# Editing an antibody against a bacterial purine nucleoside phosphorylase

The target is a bacterial purine nucleoside phosphorylase, possibly just one domain of it. The site of interest spans several helical segments, nearby glycine-rich loops and a little strand, mixing small, hydrophobic and charged side chains.

Target sequence: MERILVSACLMGRKVRYDGGAKTSSDAWLAGWREEGRLVPFCPEVSGGLPVPRPAAEIEGGAGGAAVLAGAARVLATDGSDVTAEFLAGARGALAVARAHGIRMAVLKEGSPSCGALAVYDGTFQGRKLPGQGVTTALLEQHGIRVFSEEQVPEAAGYLRTLET

The binder is an antibody Fv, and it starts without a dependable modelled position on the target.

Starting sequences: VH: QVQLQQSGPGLVKPSGTLSLTCAVSGASISSVALWSWVRQSPGRGLEWIGGIWHDGFAEYSPSLKSRVTMSVDQPKNQFSLHLTSVTAADTAVYYCARTDRGKTYWGQGTLVTVSS VL: DIQLTQSPSSLSVSVGDRVTITCRASQAIGNNLAWYQQKPGKAPKLLLYAANKLASGVPSRFSGSGSGTDFTLTISSLQPEDFATYYCQHYYYLQFFGGGTKVEIK

A model of the two together, with the target as the first chain:
């Protein structure tokens, strides 16, 4: 049975920067939860960030690959540099995925760690650019396909290819 | 200012191990930056070998990863490259580098020749 | 592996010319592309990153454009110190360099 790494906040855990959750009502996720295939993980908390915490964005909207290459930083609204924590969290997600033989993930869209399709532009003004979070970029670089909660049907299709 | 000083032998026998060290001054190796090795062989241009972070997490070029390791020595403020089972194809100028937010600092370069 | 193809492989140009160098990725890489300048016997120098952002201390006559698979480096008015070899490099998945473009005096 294939296991799926999932953002902890999508499962109802109160780990977001504001202390909340983004619990998903998606029918596929509910079914996968009942099958026992979901592995919840929060890269930011695992990387040592508190709850609550200042919001963070990738410098210049550069995307997670740029952070992994040393070309950009992750900065919080209070001006602190949280790059090391984001990198540690991404590596923690990869380690958990490897330990459970995970080949796919469903992560929270729009997150500087977990976004699959978009990240904020680094201005803290709610503007998004196409791009991936730090964790998403690292996982995909290591052959783990990442979907967001906006792509769950696509994730279900991919799961079928892995189990056939 | 950040400076990178390379050391290591310039001649290695075929089947041997290429070993280079990059000593860092003006910054801590523990700082959040990517510490990399790049080489340039005659006629082939630039080739990324790999990069290592302060905590020892490393990524290597797929063509080299079976033969390459990198390490960080925090007490000595340096990082190192080891490439095993070398052949004449590994003859190149080797550079260490540090990448941080649109700045890249380079070592002086070391010509390593693989020859019997 | 994501391959980068630079063109042309060399240019013969004069001071003051507008120079355009292209880099094509075999797969989409977003804006995860850098440009380097290298002179003989020296380490490469970072010119641009994130496709179009100037590195520290780089003159504004250098500019970059593109995203996805097709990228361009432009030198708006070539100066004598710009005769060099130029490399693109992606960092989307691992890192790979293009084959280089030698810019030389006509």
């Amino acid at each position: 049975m294939e296991r799926i790494l999932v953002s902890a906040c999508l499962m109802g855990r109160k780990v977001r920067y504001d202390g909340g959750a983004k619990t998903s009502s998606d029918a596929w996720l509910a079914g996968w939860r009942e099958e026992g295939r979901l592995v919840p993980f929060c890269p930011e908390v695992s990387g040592g960030l508190p709850v609550p915490r200042p919001a963070a964005e990738i410098e210049g909207g550069a995307g997670g690959a740029a952070v992994l290459a040393g070309a950009a930083r992750v900065l919080a609204t209070d001006g602190s540099d949280v790059t090391a924590e984001f990198l540690a969290g991404a590596r923690g997600a990869l380690a958990v995925a490897r330990a459970h033989g995970i080949r796919m993930a469903v992560l929270k869209e729009g997150s500087p760690s977990c976004g699959a399709l978009a990240v904020y532009d680094g201005t803290f003004q709610g503007r998004k650019l196409p791009g991936q979070g730090v964790t998403t970029a690292l996982l995909e670089q290591h052959g783990i396909r990442v979907f967001s909660e906006e792509q769950v049907p696509e994730a279900a299709g991919y799961l079928r290819t892995l189990e056939t | 200012q950040v400076q990178l000083q390379q050391s290591g032998p310039g001649l290695v026998k075929p089947s041997g191990t290429l070993s280079l060290t990059c000593a860092v001054s003006g910054a801590s190796i523990s700082s959040v930056a990517l510490w990399s090795w790049v080489r340039q062989s005659p006629g082939r241009g630039l080739e990324w070998i790999g990069g290592i972070w302060h905590d020892g997490f490393a990524e290597y070029s797929p063509s080299l990863k079976s033969r390459v390791t990198m390490s960080v020595d925090q007490p000595k403020n340096q990082f190192s490259l080891h490439l095993t089972s070398v052949t004449a194809a590994d003859t190149a100028v080797y550079y260490c580098a540090r990448t941080d937010r649109g700045k890249t600092y380079w070592g002086q370069g070391t010509l390593v020749t693989v020859s019997s | 592996d994501i391959q980068l193809t630079q063109s042309p492989s060399s240019l013969s140009v004069s001071v003051g010319d507008r120079v355009t160098i292209t880099c094509r990725a075999s797969q989409a890489i977003g804006n995860n592309l850098a440009w380097y300048q290298q002179k003989p016997g020296k380490a490469p120098k970072l010119l641009l990153y994130a496709a179009n952002k100037l590195a520290s201390g780089v003159p504004s006559r250098f500019s970059g454009s593109g995203s996805g698979t097709d990228f361009t480096l432009t030198i708006s008015s070539l100066q004598p110190e710009d005769f060099a070899t130029y490399y693109c490099q992606h960092y989307y998945y691992l890192q790979f360099f293009g084959g280089g473009t030698k810019v030389e005096i006509k």

H: and L: mark the binder's heavy and light chains, numbered sequentially and not by an antibody scheme. Target residues have no prefix. Each trial edits the best design so far, called the reference. All structures and binding outcomes here are computational estimates, and none has been measured.

## 1. H:V32F + L:Y92W

These edits enlarge a valine in CDR-H1 and a tyrosine in CDR-L3, neither of which has known target contacts. Is the variant predicted to be the better binder?

No, it is predicted to be worse. Despite the added aromatic surface, its position remains uncertain, and neither edit can be blamed individually.

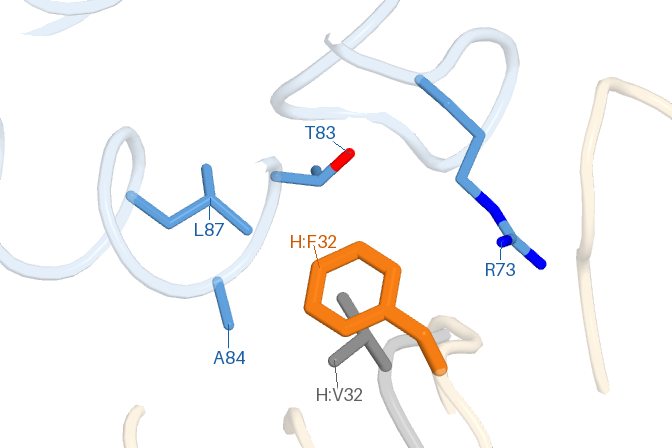
H:V32F near R73, T83, A84 and L87, with the old side chain gray, the new one orange and target residues blue. The close-ups each come from a single predicted structure, whose polar contacts are dashed; the text goes by what most predictions agree on, which may be fewer bonds.

## 2. H:L34I + L:Y91F

Here a CDR-H1 leucine becomes its isomer and a CDR-L3 tyrosine loses its hydroxyl. Neither original has an established partner. What happens to recognition?

Predicted recognition suffers. Both edits are conservative, but with no reliable pose before or after, contacts cannot explain the decline.

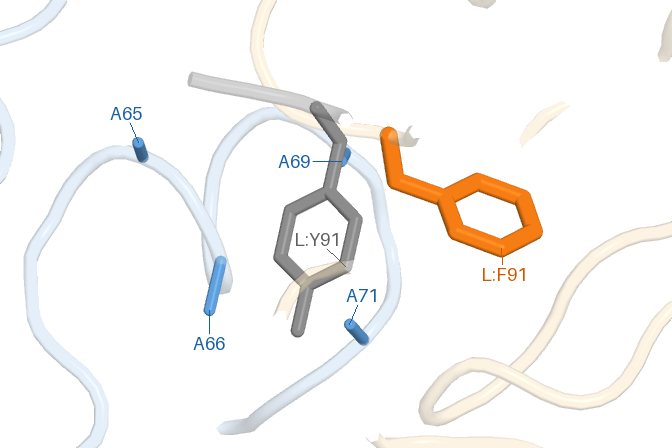
L:Y91F with target residues A65, A66, A69 and A71.

## 3. L:Y91R + L:Y92T

Adjacent CDR-L3 tyrosines, their contacts unknown, give way to a positively charged arginine and a small threonine. Where does this variant stand?

It falls behind the reference in predicted binding and remains unplaced. Removing both rings changes the loop's shape and charge together, so the cause is unclear.

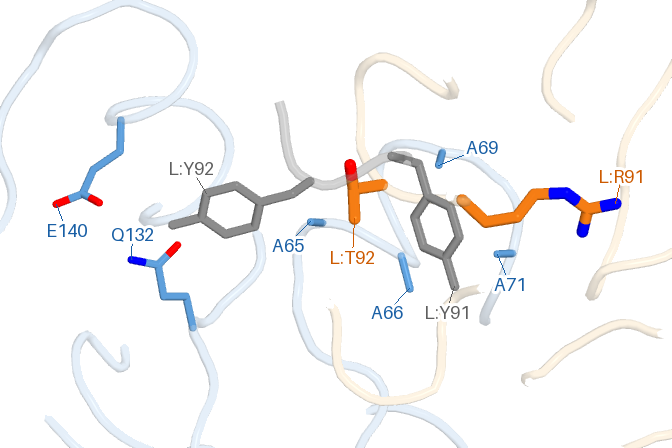
L:Y91R + L:Y92T with A65, A66, A69, A71, Q132 and E140.

## 4. L:Y91H

This edit gives L:Y91, still without assigned contacts, a smaller, more polar ring. Could that strengthen binding?

No, binding is expected to weaken, and no clear pose emerges. Because the edit comes alone, we can say that the predictions prefer tyrosine to histidine here.

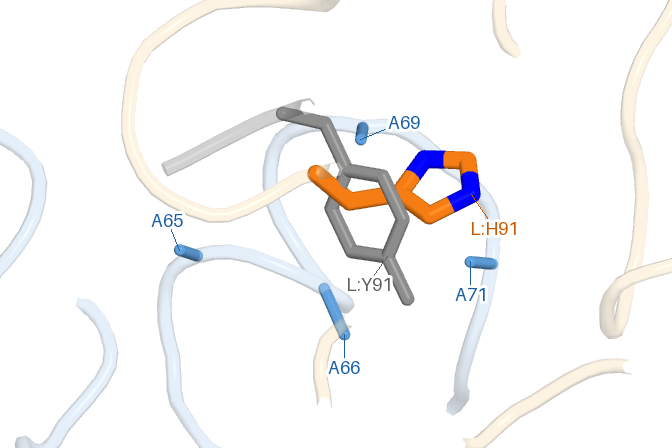
L:Y91H beside A65, A66, A69 and A71.

## 5. L:Y92P

Proline replaces the next tyrosine along, whose partners are equally uncertain. Does it improve the fit to the target?

No, modelled binding worsens. Proline restricts the backbone and removes an amide hydrogen, which might disturb CDR-L3, but there is no trustworthy interface to check this against.

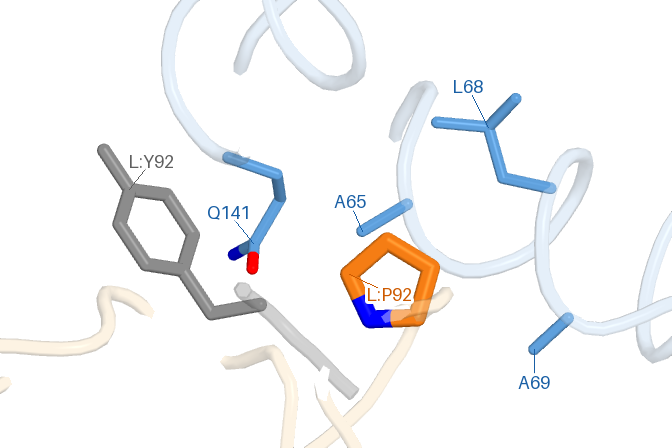
L:Y92P near A65, L68, A69 and Q141, with the old binder laid onto the new pose.

## 6. H:D55E

H:D55 sits in CDR-H2 with no identified partner, and glutamate keeps its charge while extending its reach. Does this make a better predicted binder?

No, it makes a worse one, again without a settled position. Charge is unchanged, so side-chain length or flexibility may matter.

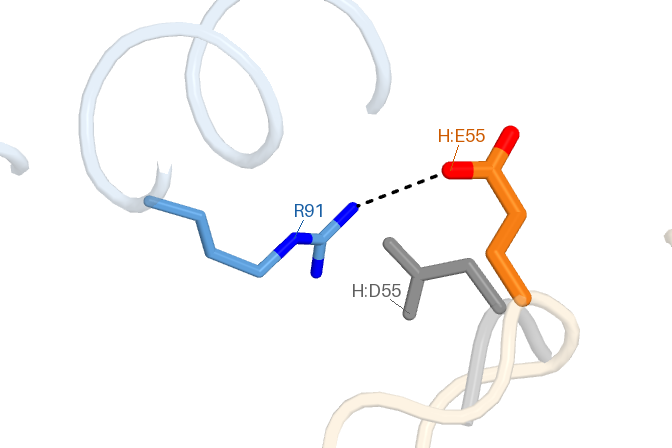
H:D55E and the target's R91.

## 7. H:L34Y + H:F57L

CDR-H1 gains an aromatic ring while CDR-H2 loses one. What the original residues touch is unresolved. How does recognition respond?

It is predicted to decline. The variant has no credible placement either, leaving open whether the added ring, the lost ring or both are responsible.

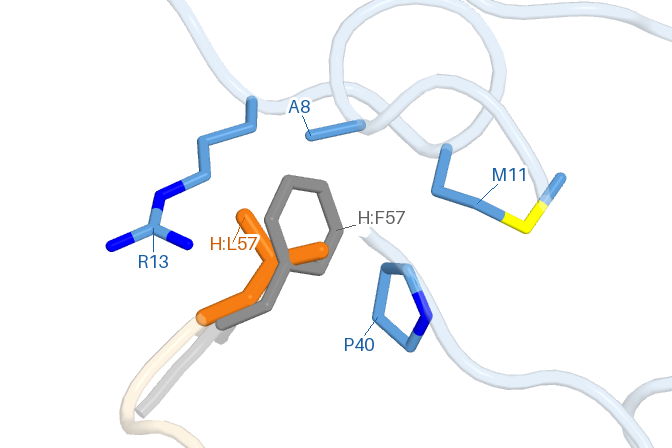
H:F57L near A8, M11, R13 and P40, with the old binder laid onto the new pose.

## 8. H:D55E + L:Y91W

The longer acid in CDR-H2 returns, joined by tryptophan in CDR-L3. Neither starting residue has defined contacts. How does the pair compare with the reference?

It trails in predicted binding, with the pose still in doubt. H:D55E is already unfavorable alone, so all we learn about the tryptophan is that it does not rescue it.

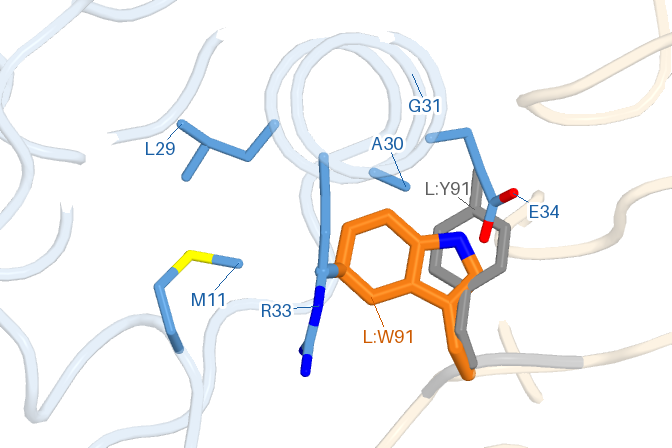
L:Y91W near M11, L29, A30, R33 and E34, with the old binder laid onto the new pose.

## 9. H:D55N

Asparagine keeps roughly the shape of H:D55, whose contacts remain unknown, but removes its charge. Might binding benefit?

No, it likely drops in the model, and the antibody is still unplaced. Together with trial 6, this suggests that both the charge and the short length of aspartate matter.

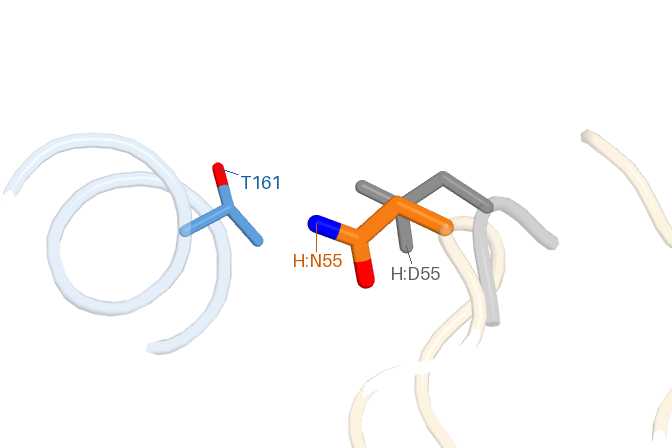
H:D55N near T161, with the old binder laid onto the new pose.

## 10. L:Y92F

This edit removes only the hydroxyl from L:Y92, a residue with no dependable contacts. Is the interface more complementary?

No, computed binding is poorer and the pose stays ambiguous. Making this ring less polar does not help, for reasons the structure cannot supply.

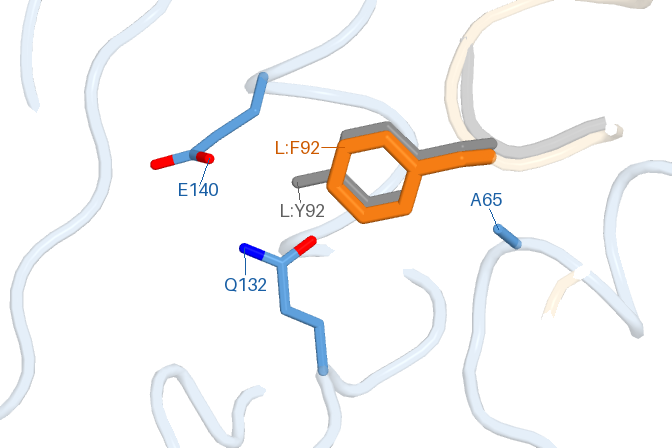
L:Y92F with A65, Q132 and E140.

## 11. H:F57Y + L:Y92L

A CDR-H2 phenylalanine gains a hydroxyl, and L:Y92 becomes aliphatic. Neither old residue has a known partner. Is this variant the better binder?

Yes, it is predicted to be far better, and both edits enter the new reference. The antibody now takes a defined position, with H:Y57 resting against R91 and L:L92 just grazing A65 and Q141.

Tyrosine plausibly suits an arginine neighbor, offering a flat ring with a polar edge. Leucine may fit beside the target more easily than a ring does. Neither edit is tested alone, so the credit stays with the pair.

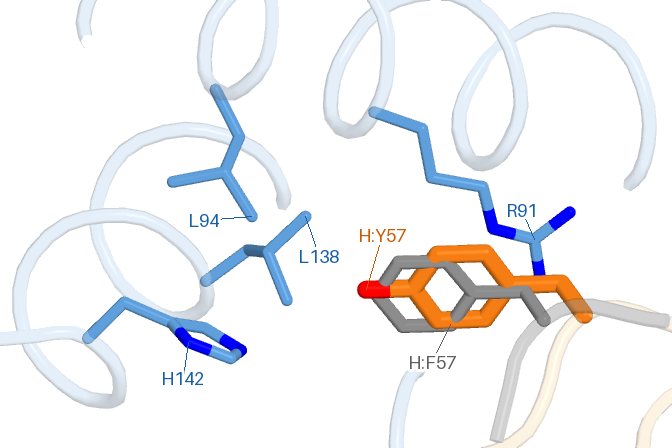
H:F57Y with target residues R91, L94, L138 and H142.

## 12. H:Y57H + H:R101L

Histidine replaces the tyrosine lying against R91, and leucine replaces an arginine in CDR-H3. That arginine, H:R101, forms a backbone-to-backbone hydrogen bond with G70 and leans on R73 despite their shared positive charge. What is the effect on recognition?

Predicted recognition suffers badly, and the defined pose is lost. Any relief from charge repulsion seems outweighed by shrinking the ring, removing the long arginine side chain, or both.

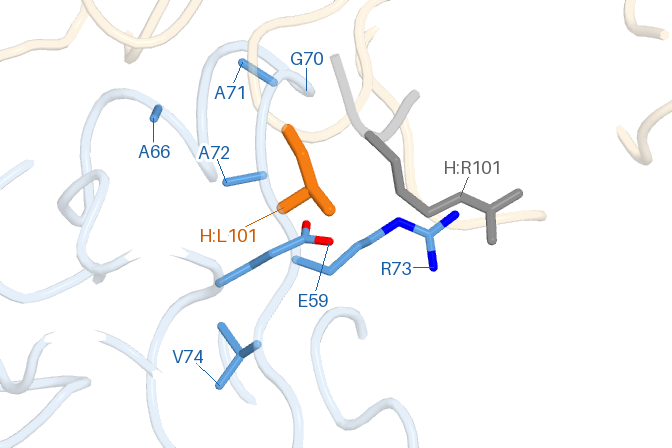
H:R101L near E59, G70, A71, A72 and R73, with the variant laid onto the earlier design's pose.

## 13. L:G30F

In CDR-L1, a glycine with no consistent target contact becomes a bulky phenylalanine. Where does that leave the design?

It moves ahead in predicted binding and becomes the reference. L:F30 makes no lasting contact either, but H:R101 now meets A72 and L:Y93 hydrogen-bonds to Q132. The benefit looks indirect, perhaps because replacing a flexible glycine steadies the loop and adjusts how the antibody sits.

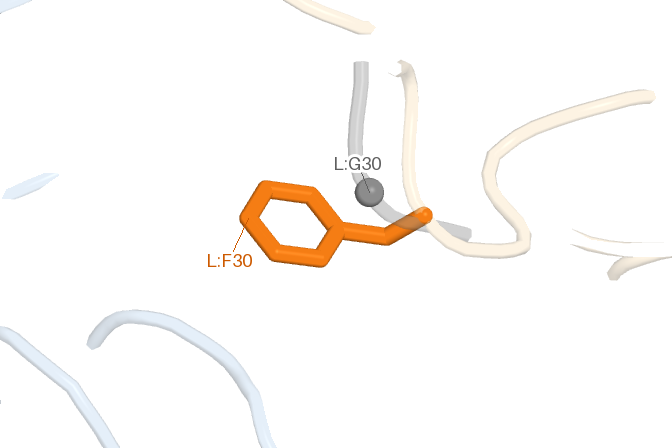
L:G30F, with no target residue close enough to be drawn.

## 14. L:A50H

L:A50, in CDR-L2, does not regularly touch the target. Could a histidine there boost binding?

Yes, predicted binding rises sharply, and this is the new reference. L:H50 nestles against A62 and A71 and hydrogen-bonds to the A71 backbone. Small target side chains leave the main chain accessible, which probably suits a compact polar ring that reaches farther than alanine.

Nearby, L:F30 now lies against Q132 and L:N31 bonds to the G61 backbone, while L:Y93 loses a hydrogen bond to E140. The gain may therefore reflect a broader settling of the light chain.

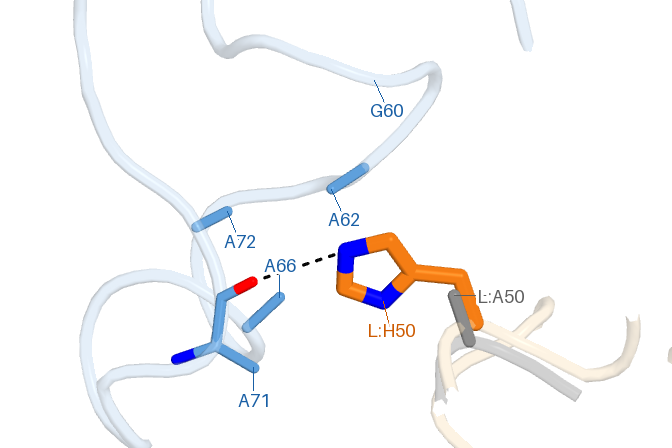
L:A50H among G60, A62, A66, A71 and A72.

## 15. L:L94T

L:L94, in CDR-L3, presses against Q141 and hydrogen-bonds to it through its own backbone. Does a smaller, polar threonine improve the fit?

No, predicted binding is about the same, so the reference keeps leucine. L:T94 has no persistent contact, but L:Y93 picks up a backbone hydrogen bond to Q141 and touches A137. H:T99 meets A71, while H:R101 loses its bond to G70 and its packing with A71 and A72. These gains and losses appear to cancel.

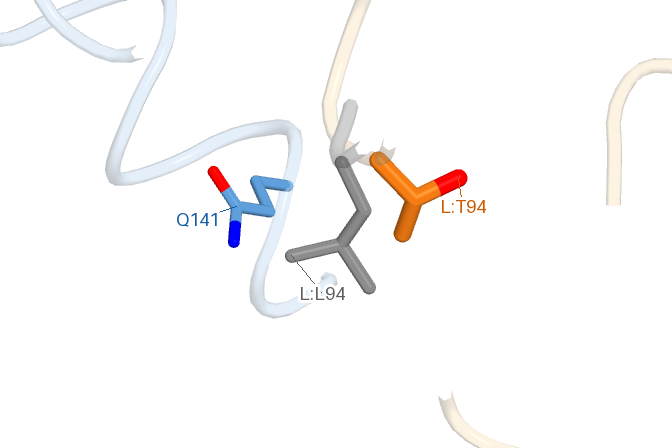
L:L94T beside Q141.

## 16. H:L34M + H:R101E

Methionine replaces the leucine that contacts A69, and glutamate reverses the charge at H:R101. That arginine lies along A71, A72 and R73, bonds to the G70 backbone and forms a salt bridge with the target's E59. Is the variant predicted to bind better?

No, it is predicted to be far worse and can no longer be placed reliably. Glutamate might attract R73, but it would forfeit the salt bridge and could repel E59. Both trials that remove H:R101 lose the pose, which points toward the arginine, although each includes another edit.

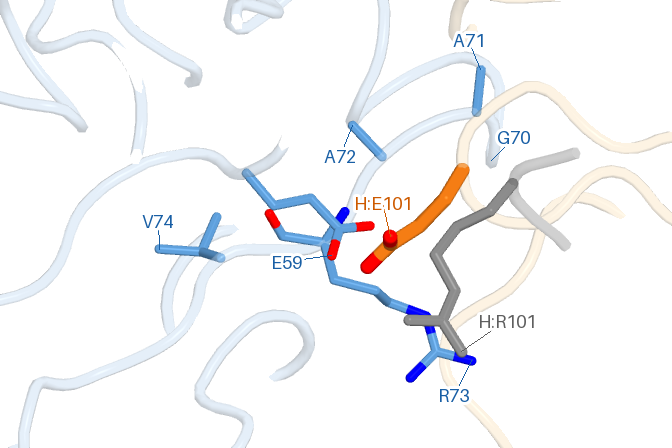
H:R101E near E59, G70, A71, A72 and R73, with the variant laid onto the earlier design's pose.

## What this target wants

The best design is the one from trial 14, carrying H:F57Y + L:G30F + L:A50H + L:Y92L. It has a confidently modelled interface and far better predicted binding than the start.

Final sequences: VH: QVQLQQSGPGLVKPSGTLSLTCAVSGASISSVALWSWVRQSPGRGLEWIGGIWHDGYAEYSPSLKSRVTMSVDQPKNQFSLHLTSVTAADTAVYYCARTDRGKTYWGQGTLVTVSS VL: DIQLTQSPSSLSVSVGDRVTITCRASQAIFNNLAWYQQKPGKAPKLLLYHANKLASGVPSRFSGSGSGTDFTLTISSLQPEDFATYYCQHYLYLQFFGGGTKVEIK

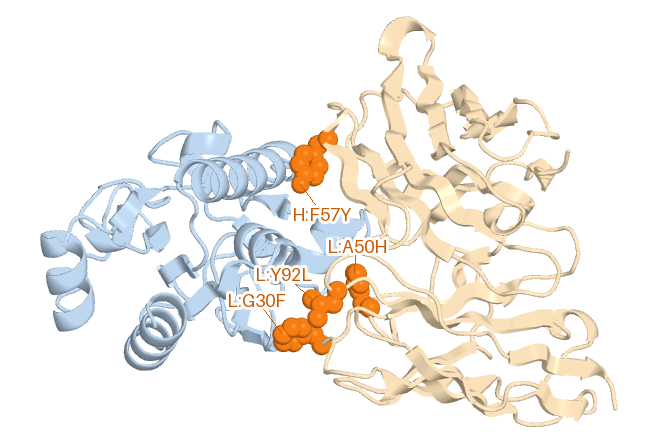
The final complex, with the target pale blue, the binder pale orange and side chains that differ from the start as orange spheres.

Around R91, the predictions favor aromatic rings and a short acid. H:W53 covers L68, G70, L87 and R91, H:Y57 rests on R91, and H:D55 forms a salt bridge with it. That bridge may explain the preference for aspartate, though the alternatives were tried before any pose was established.

Along the stretch from E59 to R73, they favor close packing, backbone hydrogen bonds and matched charges. H:R101 pairs with the target's E59 and H:D100 with R73. L:H50 and L:N31 supply polar groups to the backbone, while L:Y91 and H:L34 offer nonpolar surface to the helix alanines.

Across the rest of the site, the model places L:F30 over P130, G131 and Q132, and L:Y93 against Q132, E140 and Q141. H:E59 hydrogen-bonds to Q141 and H142, and L:94 accepts leucine or threonine.

The predictions discourage lengthening or neutralizing H:D55, histidine at L:91, and proline or phenylalanine at L:92. Less certainly, since those edits came in pairs, they argue against giving up the large ring at H:57 or the arginine at H:101, even with the positively charged R73 close by.